Researcher: The target is an invasion associated locus B family protein from Paracoccaceae.

Target sequence: MRSALFAICLFAALPAIAQDRAGNNTPGDWVVTHQKHFGLWDSVCDERAEADAMTRRCYIRYVDVFSPRPDFAAHFLFVTPEADGVRIEYGSEPGTRFARGGNRIESDGAVVWSTDRAACLTGGSCVFAGVEAADLYARLKQGGAWRFDFADRHGHIRSLDWNLAPFAEAAADFEAEAAARGLR

Starting minibinder: MESPVYRRFKRLISRFLLGEISAEELMEIVYKGTPNQQNMFWNIFFDLMMNYSEEELEELLEELEEEGEF

In silico complex, binder last:
């Protein structure tokens, strides 16, 4: 950690680490500076001293955890700020498999958004950026229910519903706190 | 060097991911934590969930239980 050449190489590699981890899913000694709950939607900011600077983060976090034996399901969403909008990461436990149409947002009994991207229909992480993230973010603010129909890693059929009614308030809090820290 | 709380969360999460405790039991403990402890919990949770096989979790839990909590 000591040579200038080594430190320069480490800084050059940091973008890859940042790309792979959204919100608070990185290890380390992050100190929470803001946390507010909106139902199961959390608006969180934290910070950590890194090298010669304080790194500050803000994000929306939703984690749906349950443990029926022998199966497991954790579905998650992170929203993080970017210079011109947001980045959204959706994910589920490795081994999760969605039916076609099994990952969608419904409002007033109609599907108003859905995804057929392979990364979003199998376990792991699915990332939205740019226009796609902006469209999804706007959709989430309109409320409704995000519905998931899938087979867990053990092959058991599962359904989950995420209530989007609190999301707009969480988003407002997140945007204010990120702006206050110069993150957007 | 990991703190006692960090090691306790690793043990708890490993037991959950192996099906030894329920989601209700897990979340009751998490929500009693301070904001910093809750943040630490989620960091460990995602690392173990995304990056550890069941065999690796079993080995980790064995090591943590041999060391004890008291």
């Amino acid at each position: 950690m000591r040579s200038a050449l080594f430190a320069i190489c480490l800084f050059a590699a940091l973008p890859a680490i940042a790309q792979d981890r959204a919100g608070n899913n990185t290890p380390g000694d992050w100190v929470v500076t803001h946390q507010k709950h909106f139902g199961l939607w959390d608006s969180v900011c934290d910070e950590r001293a890194e090298a010669d600077a304080m790194t500050r983060r803000c994000y929306i976090r939703y984690v749906d955890v349950f443990s029926p034996r022998p199966d497991f399901a954790a579905h998650f969403l992170f929203v993080t700020p970017e210079a011109d909008g947001v980045r959204i990461e959706y994910g589920s436990e490795p081994g999760t498999r969605f039916a076609r149409g099994g990952n969608r947002i419904e409002s007033d009994g109609a599907v108003v958004w859905s995804t057929d991207r392979a990364a979003c229909l199998t376990g792991g992480s699915c990332v939205f950026a740019g226009v796609e993230a902006a469209d999804l973010y706007a959709r989430l603010k309109q409320g409704g229910a995000w519905r998931f129909d899938f087979a867990d890693r053990h092959g058991h059929i599962r359904s989950l519903d995420w209530n989007l009614a609190p999301f707009a308030e969480a988003a407002a809090d997140f945007e204010a706190e990120a702006a206050a820290r110069g993150l957007r | 060097m990991e703190s006692p709380v960090y090691r306790r969360f690793k043990r708890l999460i490993s037991r959950f991911l192996l099906g030894e405790i329920s989601a209700e039991e897990l979340m009751e403990i998490v929500y009693k934590g301070t904001p910093n402890q809750q943040n630490m919990f989620w960091n460990i949770f995602f690392d173990l969930m995304m990056n550890y096989s069941e065999e690796e979790l079993e080995e980790l839990l064995e090591e943590l239980e041999e060391e004890g909590e008291f």

The structures and all changes in binding come from computation, not from measurement.

What happens on changing the binder's phenylalanine 16 to tyrosine?

Modeller: It comes out ahead in the prediction and becomes the running best. In the first helix, Phe16 lies against the target's Val65 and Phe72. Tyr16 rests on the target's Ala73 and hydrogen bonds to the backbone of Phe66 and Ala73, so the added hydroxyl probably anchors the ring. The binder's Met27 also reaches target Val65, and its Gln38 hydrogen bonds to target Gln35.

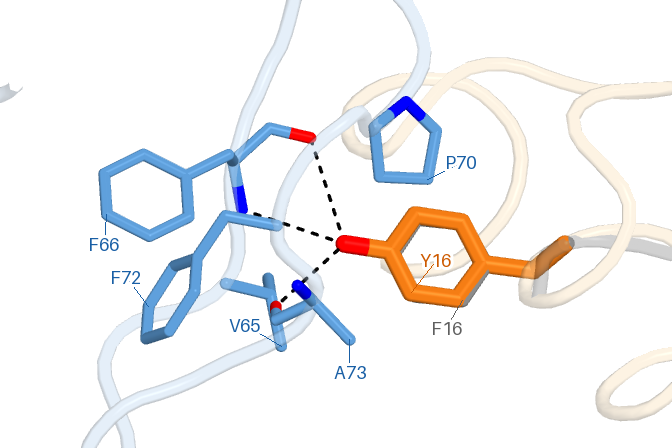
Phenylalanine 16 to tyrosine near target Val65, Phe66, Phe72 and Ala73, with the old side chain gray, the new one orange and target residues blue. Each close-up shows one of several predicted models, with close polar atoms joined by dashes; the discussion ignores those that don't recur across predictions.

Researcher: And glycine 19 to glutamate, glutamine 37 to tyrosine and asparagine 39 to methionine together?

Modeller: That is a large predicted loss, with no reliable placement of the binder. Gly19 and Gln37 have little contact to lose, but Asn39, in the third helix, touches the target's Val32 and hydrogen bonds to its Asp46 and Tyr59. Methionine cannot replace those bonds, making it the likeliest cause, though no mutation is isolated.

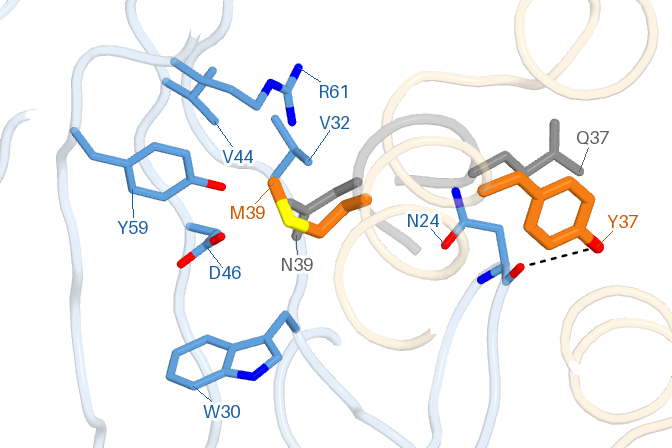
Asparagine 39 to methionine and glutamine 37 to tyrosine, with target Val32, Asp46, Tyr59 and Arg61.

Researcher: What about asparagine 39 to threonine, tryptophan 42 to phenylalanine and methionine 50 to phenylalanine?

Modeller: The mutant ranks far lower, and its position on the target is uncertain. All of these sit on the third helix's binding face: Trp42 covers target Arg61, Val63 and Val65, and Met50 meets Phe76, Pro94 and Gly124. Threonine may be too short for Asn39's hydrogen bonds, and phenylalanine covers less surface than tryptophan, but the effects cannot be separated.

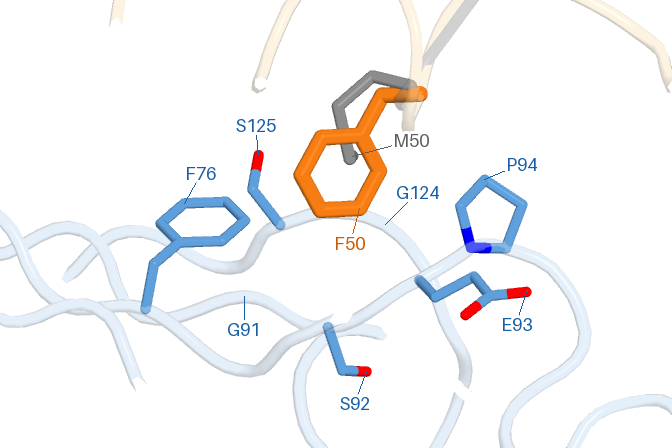
Methionine 50 to phenylalanine, laid onto the earlier design's pose, near target Phe76, Pro94 and Gly124.

Researcher: How does glutamate 54 to histidine fare?

Modeller: It is expected to hurt. Glu54, in the fourth helix, forms a salt bridge with the target's Arg153, which the mostly uncharged histidine only grazes. Losing that charge pair is a plausible reason. The binder's Tyr16 also trades its Ala73 contacts for target Val65, while Met27 leaves Val65.

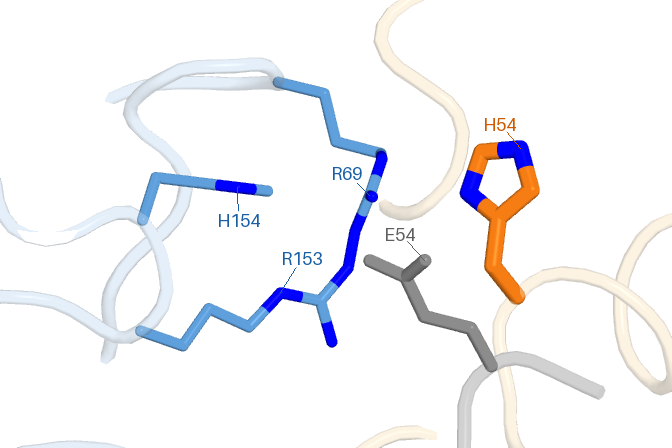
Glutamate 54 to histidine, with target Arg69, Arg153 and His154.

Researcher: Take leucine 17 to phenylalanine, asparagine 43 to glycine and methionine 50 to phenylalanine.

Modeller: This mutant is predicted to bind better and becomes the running best. Leu17 only brushes the target, whereas Phe17 leans on its Ala73 and makes a backbone hydrogen bond to Arg69. Gly43, like the asparagine before it, makes only faint contact. Phe50 keeps methionine's partners and adds target Arg21, so a broad ring seems to suit this largely nonpolar patch. The binder's Tyr16 gains target Val65, and Tyr6 loses target Pro27. The credit is shared, but the earlier loss involving Phe50 now points more toward positions 39 and 42.

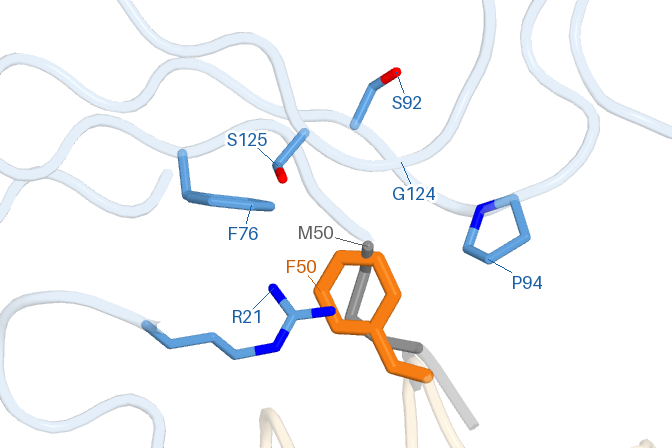
Methionine 50 to phenylalanine, with target Arg21, Phe76, Pro94 and Gly124.

Researcher: What does aspartate 47 to proline do?

Modeller: It falls far behind in the prediction. Asp47, in the third helix, rests against the target's Pro27, while proline holds no lasting contact. The bond from binder Gln38 to target Gln35 also disappears. Those losses may matter, though they do not clearly explain so large a drop.

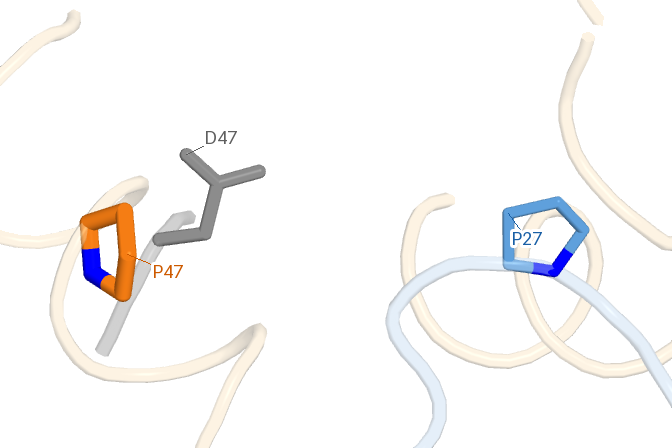
Aspartate 47 to proline beside target Pro27.

Researcher: And valine 30 to glutamine?

Modeller: A predicted gain, and the new running best. Neither side chain at this second-helix position engages the target, so any effect is presumably indirect. The binder's Tyr16 and Phe17 move from target Ala73 to Phe72, and its Phe46 picks up target Asn24, but the contacts give no clear cause.

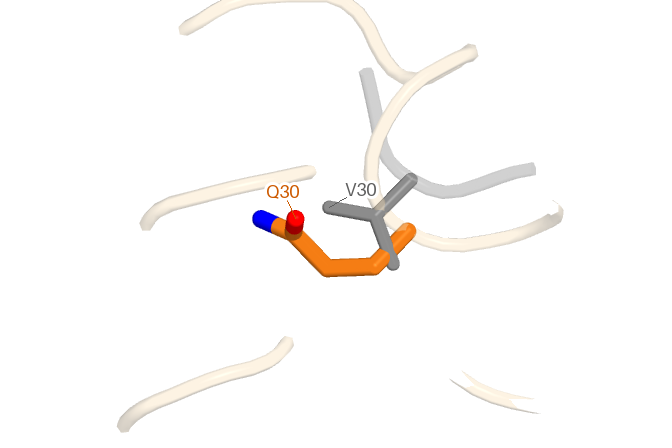
Valine 30 to glutamine, with no target residue close enough to draw.

Researcher: Suppose we combine glycine 19 to tryptophan, asparagine 36 to methionine and phenylalanine 46 to tyrosine.

Modeller: That is expected to hurt badly, and no dependable complex emerges. Gly19 skims the target's Arg69 and Pro70, where tryptophan may not fit. Asn36 hydrogen bonds to the backbone of target Val32, which a methionine side chain cannot do. Phe46 sits against target Asn24, Val63, Phe76 and Phe78, a mostly oily site that may not welcome a hydroxyl. Any of these could be responsible.

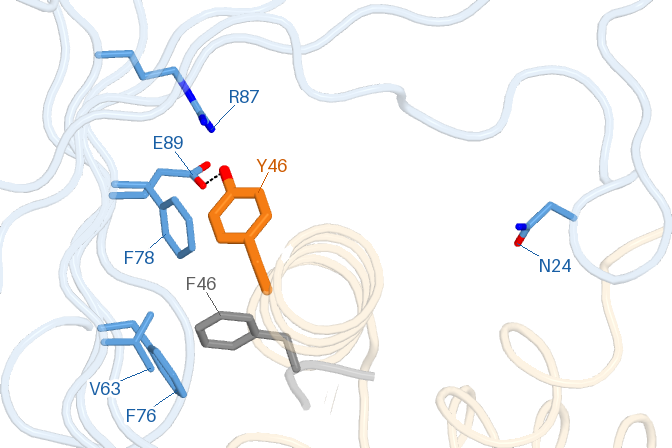
Phenylalanine 46 to tyrosine, with target Asn24, Val63, Phe76 and Phe78.

Researcher: What about proline 35 to tyrosine?

Modeller: It ranks lower. Pro35, at the start of the third helix, touches the target's Val32. Tyrosine keeps that contact and adds target Gln35, but the binder shifts on the target. The larger ring may gain its contact at the expense of the overall fit.

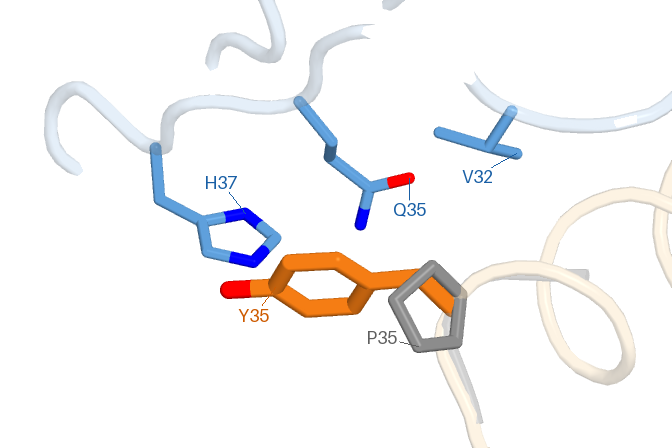
Proline 35 to tyrosine, with target Val32, Gln35 and His37.

Researcher: How about alanine 23 to methionine, methionine 40 to glutamine and glutamate 54 to leucine?

Modeller: The mutant is predicted to bind far worse, with no trustworthy arrangement of the two proteins. Ala23, in the second helix, nestles against target Val65, Phe66 and Ser67, where methionine may be too bulky. Leucine cannot keep Glu54's salt bridge to target Arg153. Met40 hardly reaches the target, so I suspect the other mutations more.

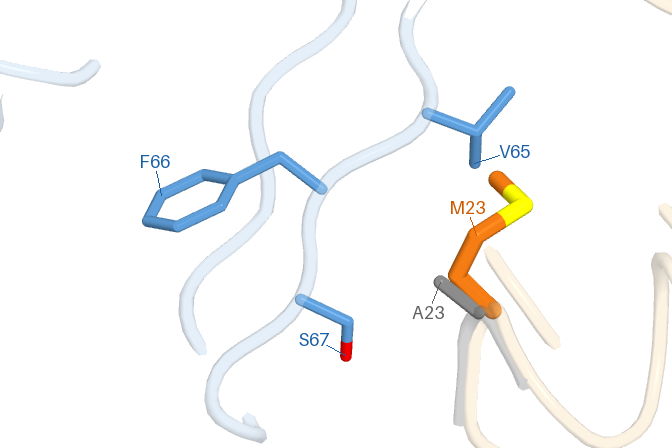
Alanine 23 to methionine, laid onto the earlier design's pose, near target Val65, Phe66 and Ser67.

Researcher: And serine 22 to aspartate, tyrosine 31 to arginine and aspartate 47 to proline?

Modeller: Together they come out ahead in the prediction and are carried forward. In the loop before the second helix, Ser22 brushes target Ser67 and Arg69, and Asp22 only Ser67. Arg31 just reaches target Leu40, where tyrosine had no regular partner. The binder's Gly19 gains a backbone hydrogen bond to target Arg69, but the gain cannot be assigned to one mutation. Asp47 has already lost its target contact in this background, and proline adds none, which may be why the same substitution is now tolerated.

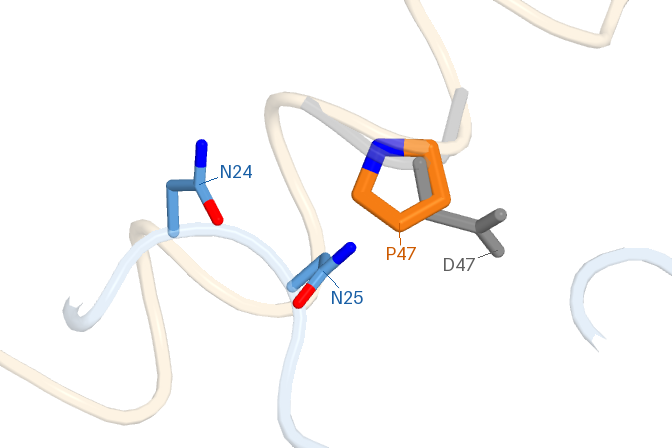
Aspartate 47 to proline, with target Asn24 and Asn25.

Researcher: What of arginine 11 to tyrosine, glutamine 37 to glutamate and glutamate 69 to glycine?

Modeller: They are expected to help, and this mutant becomes the running best. These binder positions, in the first helix, third helix and tail, have no sustained target contact before or after. Gly19 even loses its bond to target Arg69, so the contacts leave this gain unexplained.

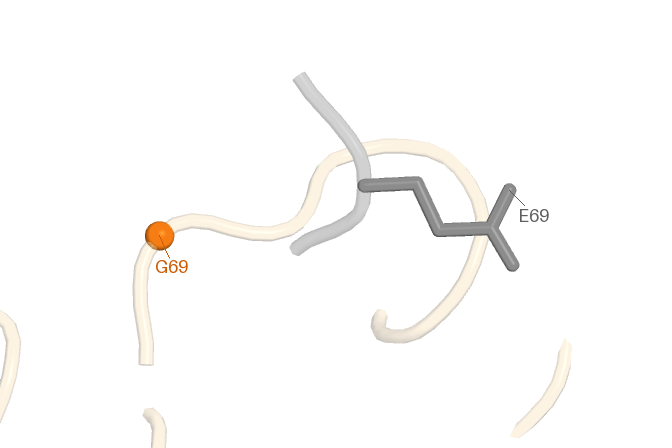
Glutamate 69 to glycine, with the old binder laid onto the new pose and no target residue close enough to draw.

Researcher: Consider alanine 23 to leucine, phenylalanine 50 to tryptophan and glutamate 56 to serine.

Modeller: The predicted loss is large. Leu23 still meets target Val65 and Phe66 but loses alanine's contact and backbone hydrogen bond with Ser67. Trp50 keeps target Phe76, Pro94 and Gly124 but loses Arg21, and position 56 stays off the interface. Although binder Asn36 gains target Val31, Tyr16 loses its hydrogen bonds to the target backbone and Met27 leaves Val65. Extra bulk at 23 may push this region away, consistent with the methionine mutant, though neither isolates it.

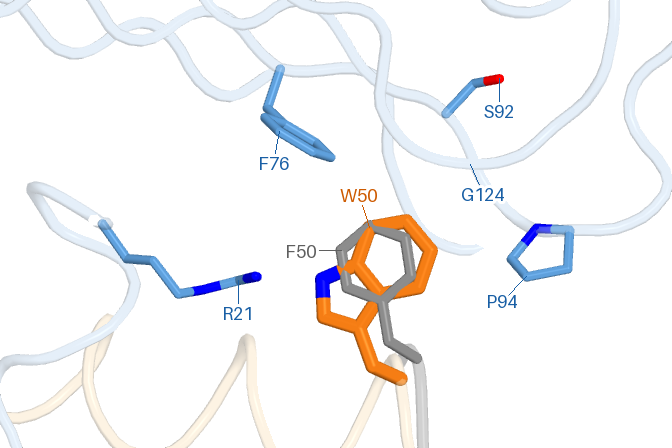
Phenylalanine 50 to tryptophan, with target Arg21, Phe76, Pro94 and Gly124.

Researcher: What happens with aspartate 22 to asparagine?

Modeller: It ranks far lower, and the binder has no convincing placement. Asp22 only grazes target Ser67, so its contacts do not account for this. Its charge might favor nearby target Arg69 or stabilize the start of the binder's second helix, but earlier designs manage with neutral serine, so that is speculative.

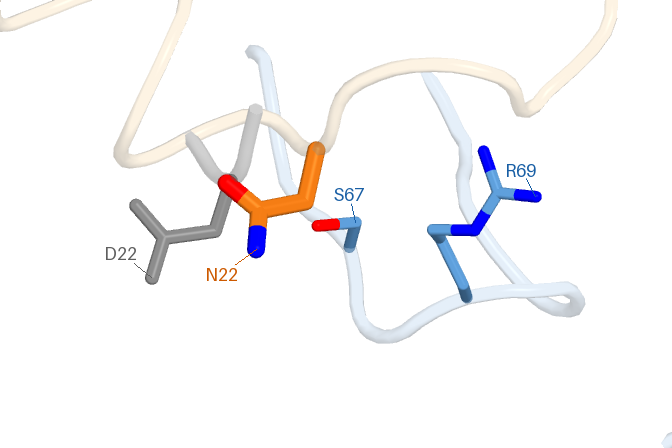
Aspartate 22 to asparagine, with target Ser67 and Arg69.

Researcher: And phenylalanine 46 to aspartate?

Modeller: This mutant comes out far behind in the prediction. Aspartate forms a salt bridge with target Arg21 and a hydrogen bond with Asn24, but abandons Val63, Phe76 and Phe78. Binder Gly43 loses its backbone bond to target Asn24, while Met49 gains target Ala74. The new polar contacts apparently cannot compensate for uncovering the hydrophobic patch.

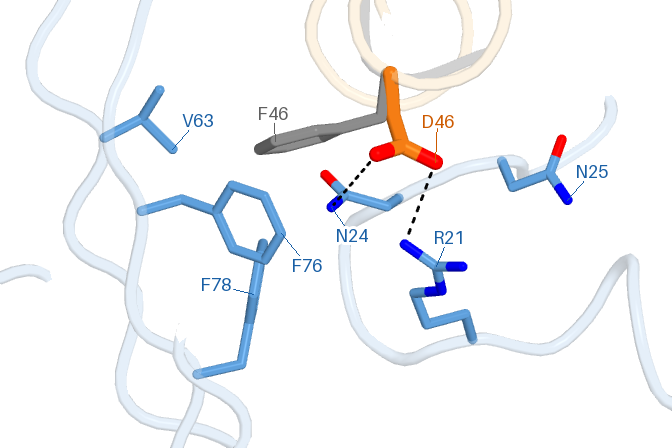
Phenylalanine 46 to aspartate, with target Arg21, Asn24, Val63, Phe76 and Phe78.

Researcher: What about phenylalanine 46 to asparagine, tyrosine 52 to proline and glutamate 56 to arginine?

Modeller: The mutant is predicted to bind much worse. Asn46 hydrogen bonds to target Asn24 and leaves the same hydrophobic patch, with the same changes at binder Gly43 and Met49. Positions 52 and 56 remain off the interface. They could affect the fold, but the resemblance to the aspartate mutant suggests that losing the ring is the main cost.

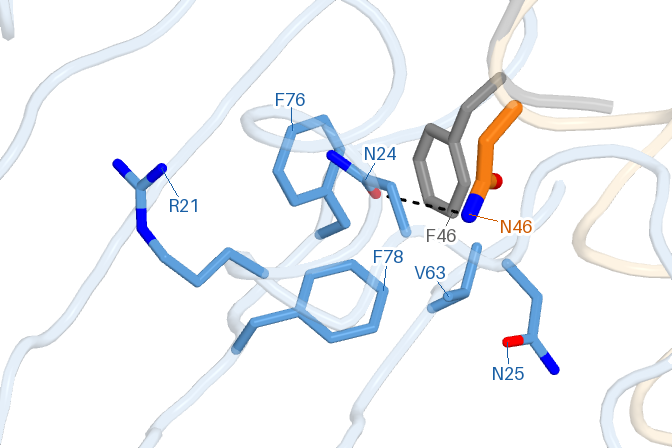
Phenylalanine 46 to asparagine, with target Asn24, Val63, Phe76 and Phe78.

Researcher: Which design is best overall?

Modeller: The one completed by arginine 11 to tyrosine, glutamine 37 to glutamate and glutamate 69 to glycine. It also carries Tyr16, Phe17, Asp22, Gln30, Arg31, Gly43, Pro47 and Phe50. It ranks far higher than the start, with a confidently predicted interface.

Final sequence: MESPVYRRFKYLISRYFLGEIDAEELMEIQRKGTPNEQNMFWGIFFPLMFNYSEEELEELLEELEEEGGF

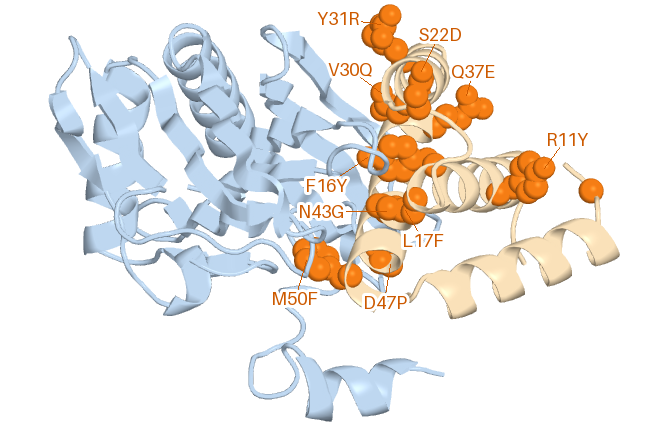
The whole final complex, with the target pale blue, the binder pale orange and side chains that differ from the start as orange spheres.

Researcher: What does this target want from a binder?

Modeller: The predictions favor a largely aromatic third-helix face. Trp42 covers target Arg61, Val63 and Val65, Phe46 covers Val63, Phe76 and Phe78, and Phe50 meets Arg21, Phe76, Pro94 and Gly124, with binder Phe45 and Met49 alongside. Of these, Phe46 has the most direct support.

Around that core, they favor well-placed hydrogen bonds: Tyr16 to the backbone of target Phe66 and Ala73, Asn36 to the backbone of Val32, and Asn39 to Asn24, Asp46, Tyr59 and Arg61. Compact residues appear to suit binder positions 23 and 35, and glycine at 43 allows a backbone bond to target Asn24.

They disfavor small polar residues at 46, tyrosine at 35, and replacing Asp22 with asparagine or Glu54 with histidine. Enlarging Ala23 or replacing Asn39 also looks risky, though that evidence comes only from combined mutations.